# Editing a nanobody against a thioesterase

The target is a thioesterase from a Dehalococcoidia bacterium, possibly one domain of it. The binding site spans a stretch of strand, a neighbouring helix and a loop.

Target sequence: MTARTEPTAGGNQETARRSDYSLVVRIATRWNDYDMLGHVNNVEYYRYFEIIVLTSLARAGLNWRQDSIIPFTVENHCCFRRPLMPVDTMDGCFRIARIGRSSATYELGLFMPNDETPSTYGYFIHVFVDRHTERPAEIPDAIRTSFDAHRTRRDRRDPESIGASALFPAAVHAP

Starting nanobody: EVQLVESGGGVVQPGGSLRLSCVASRITSGIGTMAWYRQTPGNQRDWLATIMPLGTAFYADSVKGRFTVSRDNAKNTVYLQMNSLRPEDTALYYCRDQRHGYWGQGTLVTVSS

In silico complex, binder last:
Amino acid sequence: MTARTEPTAGGNQETARRSDYSLVVRIATRWNDYDMLGHVNNVEYYRYFEIIVLTSLARAGLNWRQDSIIPFTVENHCCFRRPLMPVDTMDGCFRIARIGRSSATYELGLFMPNDETPSTYGYFIHVFVDRHTERPAEIPDAIRTSFDAHRTRRDRRDPESIGASALFPAAVHAP
Amino acid sequence: EVQLVESGGGVVQPGGSLRLSCVASRITSGIGTMAWYRQTPGNQRDWLATIMPLGTAFYADSVKGRFTVSRDNAKNTVYLQMNSLRPEDTALYYCRDQRHGYWGQGTLVTVSS
């Protein structure tokens, strides 16, 4: 196994804390996720990030099987601060960094239990497209509304502030 | 289920060019959105470029203007044309199926005098 050094990523996520994220997804680890030194294999970090993103989209109302407009990953990045140690579960945290007409940028963090800073952080950029033509299309209103309203509703002390209901405020419709 | 195989890596002098290929197999409806990444020892895989089925392409700032991604859908192949290569471009290069998250095995590019 070759030696590894953590790549340098964008600086504003390096100081992020758990409370800076608006959605938490519990991630179950598997025994096969770890290498012989007891550390999570590098490719598994991207898989964990994908779980967070897809779960958050599903909570926002995306139906991959039925919806005509679906997101494709254009760009993603994963920066390691420290190894993920063996645990049964960890927290995948999610926040909306930007929403354009057809694109969205998500910022992500992987937190060991009870940690306030991420062991790993990164971002995904999606472009929403028509599933049949794969041409860029406007983000569906339900998803946009859920993500916009979710960014303004964060409260660290609210035990349900990060749940699926925080992504689906029915009353707010942003232009 | 998709299998991705990269090729075209090798040793090249600074300022030189290489063209990488990524051939996809076990595809029922053609390749979708595909991307190129690279990895140096001890580091994470860095995104370089993405190409959508109709040819729309996106590039990382570090390679914009020097690298060009293209595709041949009849051959289920994606290419990365790398020009004006620099020693910092030395890395293992991977293609990725952006829809399903599958990676190829990688092809090594070494830029050295």

All structures and binding effects here come from computer modelling, not experiment. Residues are numbered sequentially along each chain, not by an antibody scheme. Each step edits the reference, the best design so far, and is compared with it.

## 1. T50V and Q98L

Binder T50 (CDR2) and Q98 (CDR3) both hydrogen-bond to the backbone of target V74. What happens when both become nonpolar?

Prediction: Affinity is expected to fall sharply. No reliable pose emerges. Neither new side chain can hydrogen-bond, a likely cause, though their effects cannot be separated.

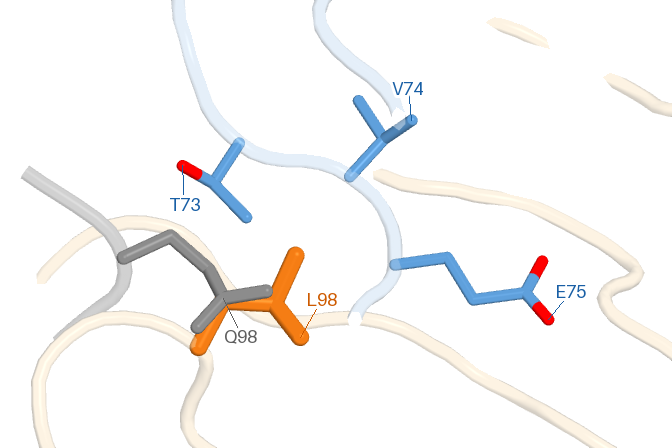
Q98L near target T73, V74 and E75, with the old side chain gray, the new one orange and target residues blue. Throughout, dashed lines are the polar contacts of just the one model drawn; a bond that most other predictions lack is treated as absent in the text.

## 2. T33N

Binder T33, in CDR1, only grazes target F72 and T73. Does an amide make a difference?

Prediction: Predicted binding is essentially unchanged. The pose shifts and N33 hydrogen-bonds to the backbone of target T73, without evident benefit. The reference stays.

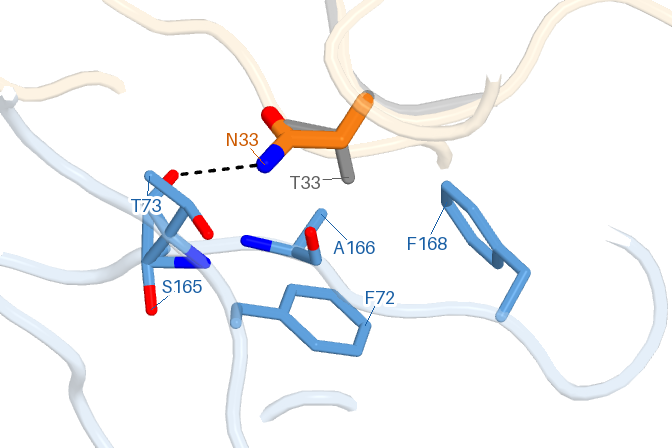
T33N near target F72 and T73, with the old binder overlaid on the new pose.

## 3. T33F

How does an aromatic ring fare in place of T33, beside target F72 and T73?

Prediction: The edit is expected to reduce affinity. The model finds no convincing pose, perhaps because the ring crowds the target strand.

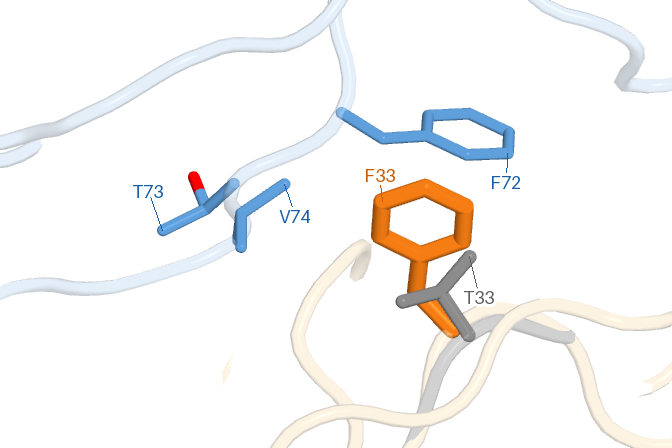
T33F near target F72, T73 and V74, with the variant overlaid on the earlier pose.

## 4. G101K

Binder G101, in CDR3, brushes target E50. What does a positive charge do here?

Prediction: This variant is expected to be a weaker binder. The pose moves and K101 finds no lasting partner. Losing glycine's flexibility may be the cost.

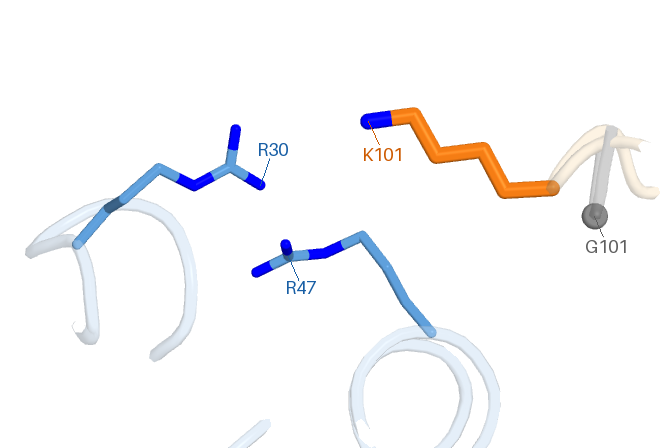
G101K with target R30 and R47, the old binder overlaid on the new pose.

## 5. G32D

Binder G32, in CDR1, has no persistent target contact. Does an acidic side chain matter?

Prediction: Expected affinity stays about level. D32 finds no partner either. In a shifted pose, binder M52, P53 and T56 gain contacts with target V129, F72 and E134 respectively, but the edit is not kept.

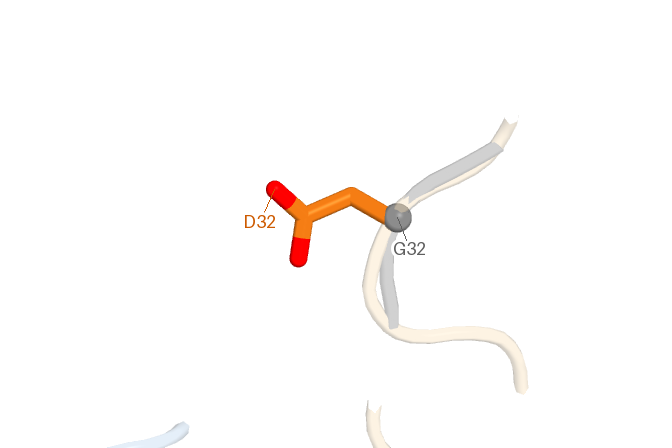
G32D, with the old binder overlaid on the new pose and no target residue close enough to draw.

## 6. T33N and R96K

Binder T33 grazes target F72 and T73, while R96, in CDR3, forms a salt bridge with target E50. What follows from changing both?

Prediction: Predicted binding is improved, and this becomes the reference. N33 bonds to the target's T73 backbone, and K96 rests against target Y46 with no salt bridge. Binder M52 meets target V129, and P53 moves from target E134 to F72. Since T33N alone was neutral, the gain probably comes from R96K or the combination.

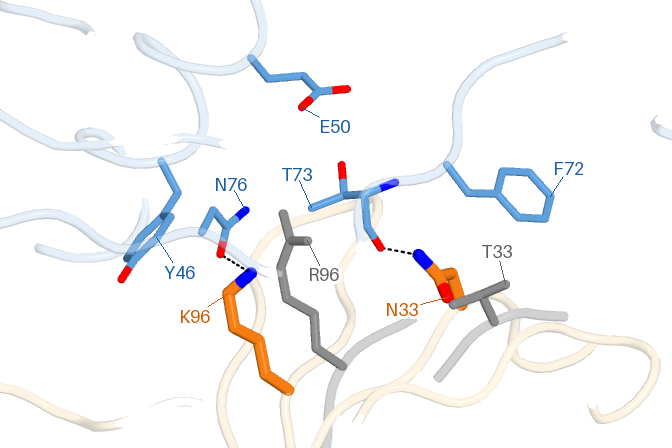
R96K and T33N with target Y46, E50, F72, T73 and N76.

## 7. L54N

Binder L54, in CDR2, lies against target T133 and E134, its backbone hydrogen-bonding to E134. How does a polar residue of similar size compare?

Prediction: A much weaker binder is expected. No dependable pose is found. Leucine's nonpolar surface may help hold CDR2 against the target loop.

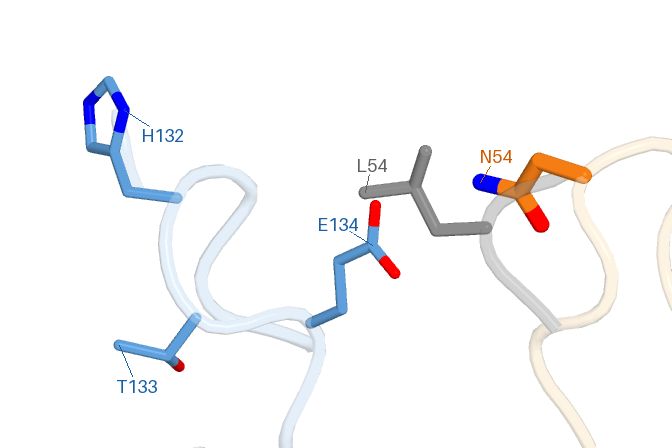
L54N near target H132, T133 and E134.

## 8. P53V

Binder P53, in CDR2, sits against target F72. What does valine do there?

Prediction: Predicted binding is greatly reduced. V53 touches target E134 instead, and binder N33 loses its bond to target T73. A residue that branches close to the backbone may suit this loop poorly.

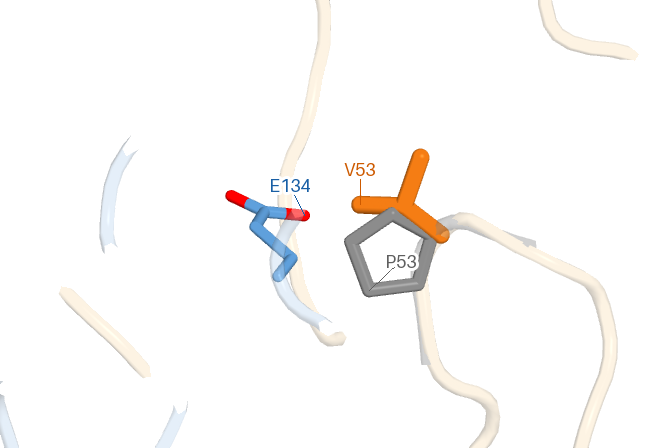
P53V near target E134, with the old binder overlaid on the new pose.

## 9. K96F and Q98N

Binder K96 leans on target Y46. Q98 touches target T73 and bonds to the V74 backbone. What comes of a ring at 96 and a shorter amide at 98?

Prediction: The pair is expected to enhance affinity and is carried forward. In a shifted pose, F96 contacts target Y46 and N76, while N98 touches T73 and bonds through its own backbone to Y46. Binder T56 gains a bond to the target's E134 backbone, and F58 reaches target P136. Aromatic packing may help, but neither edit is isolated.

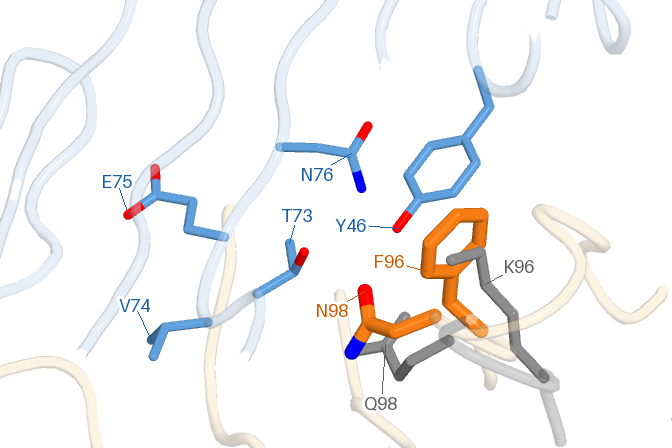
Q98N and K96F with target Y46, T73, V74, E75 and N76.

## 10. L54N

In the current reference, binder L54 still touches target E134 and bonds to it through the backbone. How does asparagine fare in this setting?

Prediction: Expected affinity drops steeply. Again the pose is uncertain. Asparagine could make the same backbone bond, so leucine's side chain probably matters.

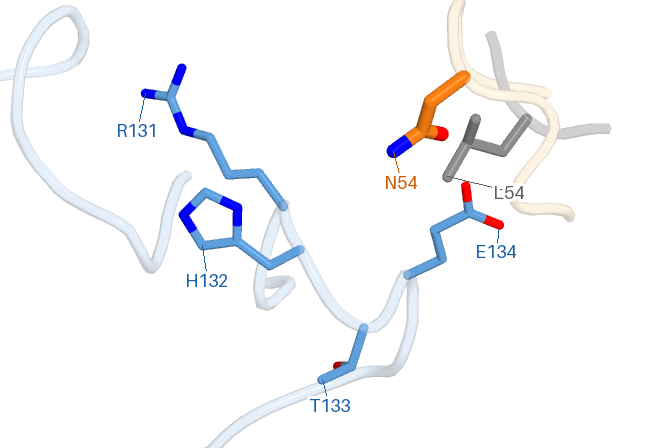
L54N near target R131, H132, T133 and E134.

## 11. G55L and T56I

In CDR2, G55 bonds to target E134 through its backbone, and T56 through both backbone and side chain. What do larger, nonpolar residues do here?

Prediction: Together they are expected to reduce affinity greatly. No trustworthy pose results. Isoleucine lacks threonine's hydroxyl and leucine may strain the turn, so either could be responsible.

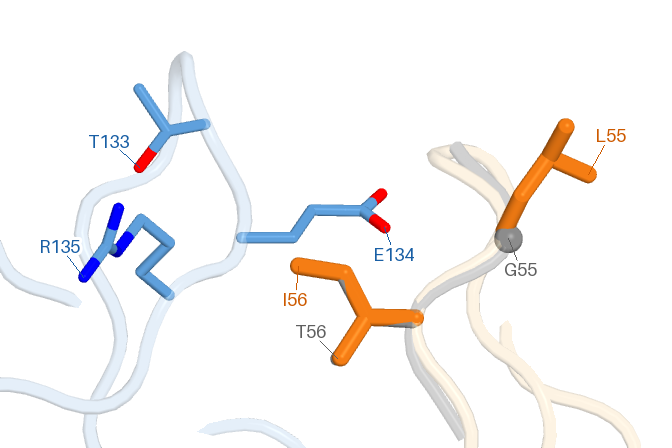
T56I and G55L near target T133, E134 and R135, with the variant overlaid on the earlier pose.

## 12. P53L

Binder P53 rests on target F72. How does leucine compare?

Prediction: Predicted binding hardly changes, and the reference stays. L53 bonds through its backbone to target E134, while binder N33 loses target F72 and T73, and N98 loses T73. Proline is evidently replaceable, and the lost N33 bond seems insufficient to explain step 8.

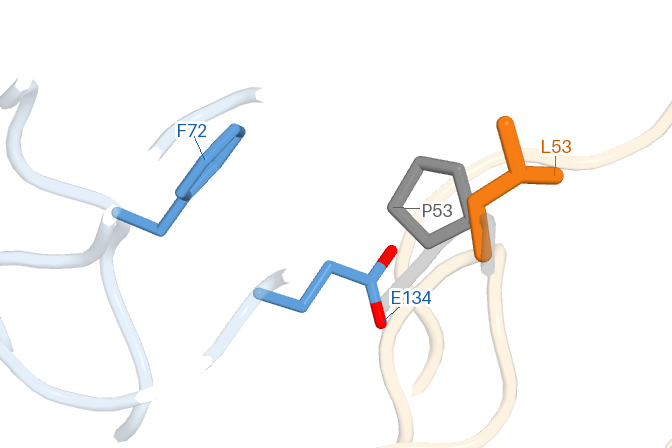
P53L with target F72 and E134.

## 13. N33Y

Binder N33 touches target F72 and bonds to the T73 backbone. What does tyrosine bring?

Prediction: The variant is expected to bind far more weakly. Y33 contacts both residues without the hydrogen bond. The pose shifts, parting binder P53 from target F72 and breaking T56's bond to the target's E134 backbone. As with phenylalanine, bulk is the likely problem.

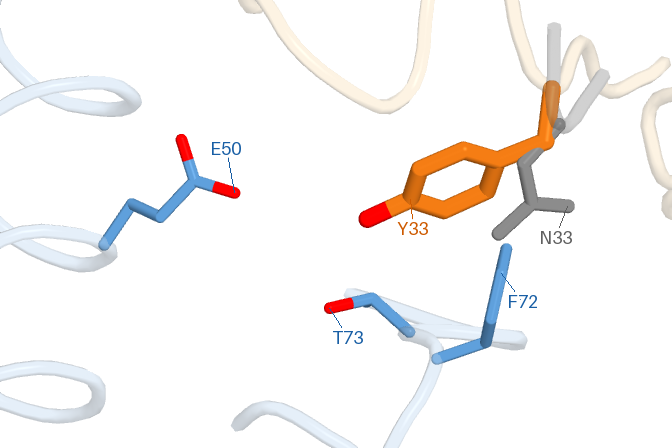
N33Y with target E50, F72 and T73.

## 14. M52L

Binder M52, in CDR2, nestles among target F72, V129 and E134. What happens with a shorter, branched side chain?

Prediction: A stronger binder is expected, and it becomes the reference. The pose shifts, and L52 keeps target F72 and E134 but not V129. The contacts do not explain the gain, though leucine's lower flexibility may help.

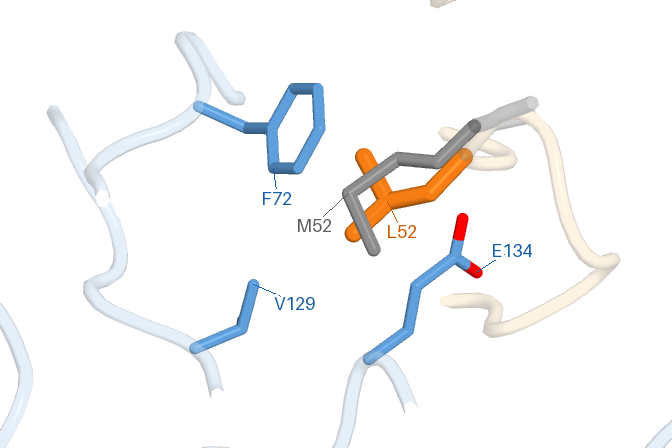
M52L with target F72, V129 and E134.

## 15. L52A and N98G

Binder L52 contacts target F72 and E134, and N98 bonds through its backbone to target Y46. What if both shrink?

Prediction: Predicted binding is sharply reduced. The model cannot place the binder with confidence. Lost packing at 52, a looser CDR3, or both could be the reason.

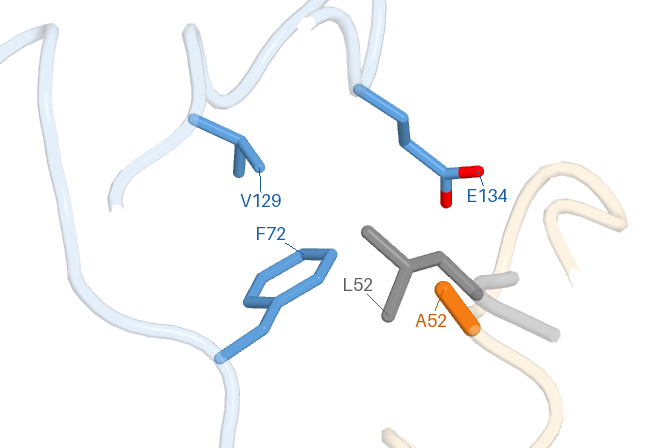
L52A with target F72, V129 and E134.

## 16. P53F and F96Y

Binder P53 lies on target F72, and F96 on target Y46 and N76. What results from an aromatic ring at 53 and an added hydroxyl at 96?

Prediction: A large loss of affinity is expected. F53 bonds through its backbone to target E134, but Y96 only skims Y46 and N76. The shifted pose gains contacts elsewhere, yet binder Y37, Q44 and T56 lose hydrogen bonds to target N76, H77 and E134 respectively. Either edit could be displacing the binder.

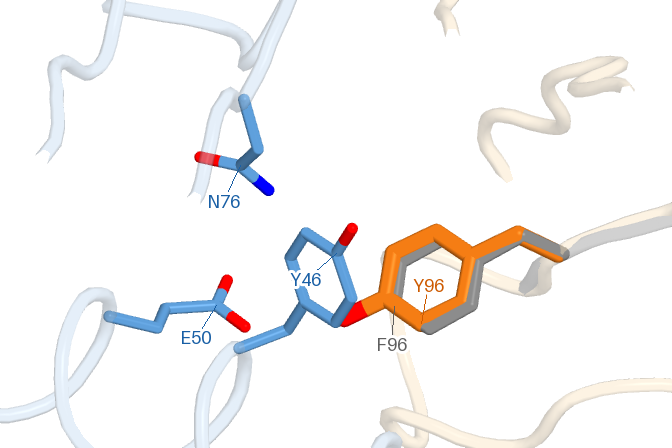
F96Y with target Y46, E50 and N76, the old binder overlaid on the new pose.

## What this target wants from a binder

The best design, from step 14, carries T33N, M52L, R96F and Q98N. It has a confidently modelled interface and is expected to be a much stronger binder than the start.

Final sequence: EVQLVESGGGVVQPGGSLRLSCVASRITSGIGNMAWYRQTPGNQRDWLATILPLGTAFYADSVKGRFTVSRDNAKNTVYLQMNSLRPEDTALYYCFDNRHGYWGQGTLVTVSS

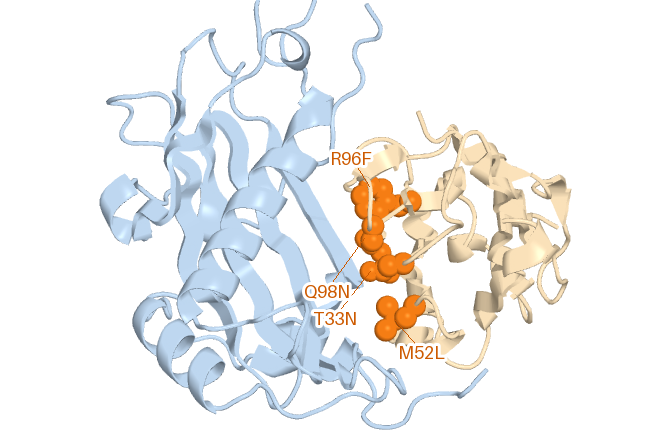
The final complex, with the target pale blue, the binder pale orange and the changed side chains as orange spheres.

Along the target's F72–H77 strand, the predictions favor hydrogen-bonding side chains. Binder N33 meets the T73 backbone, and T50 and W47 meet the V74 backbone. Framework Y37 and Q44 bond to target N76 and H77, while F58 covers target V74, V127 and P136. W47, Y37, Q44 and F58 were never edited.

Around target F72 and E134, they favor leucine at binder 52 and 54 and proline or leucine at 53, with G55 and T56 retained to hydrogen-bond to E134. At target Y46, they favor binder F96 together with N98, and the salt bridge to target E50 appears dispensable.

The predictions disfavor aromatic rings at binder 33, valine at 53, asparagine at 54 and lysine at 101. They also disfavor, as pairs only, nonpolar swaps at 50 and 98 or at 55 and 56, shrinking 52 and 98, and P53F with F96Y.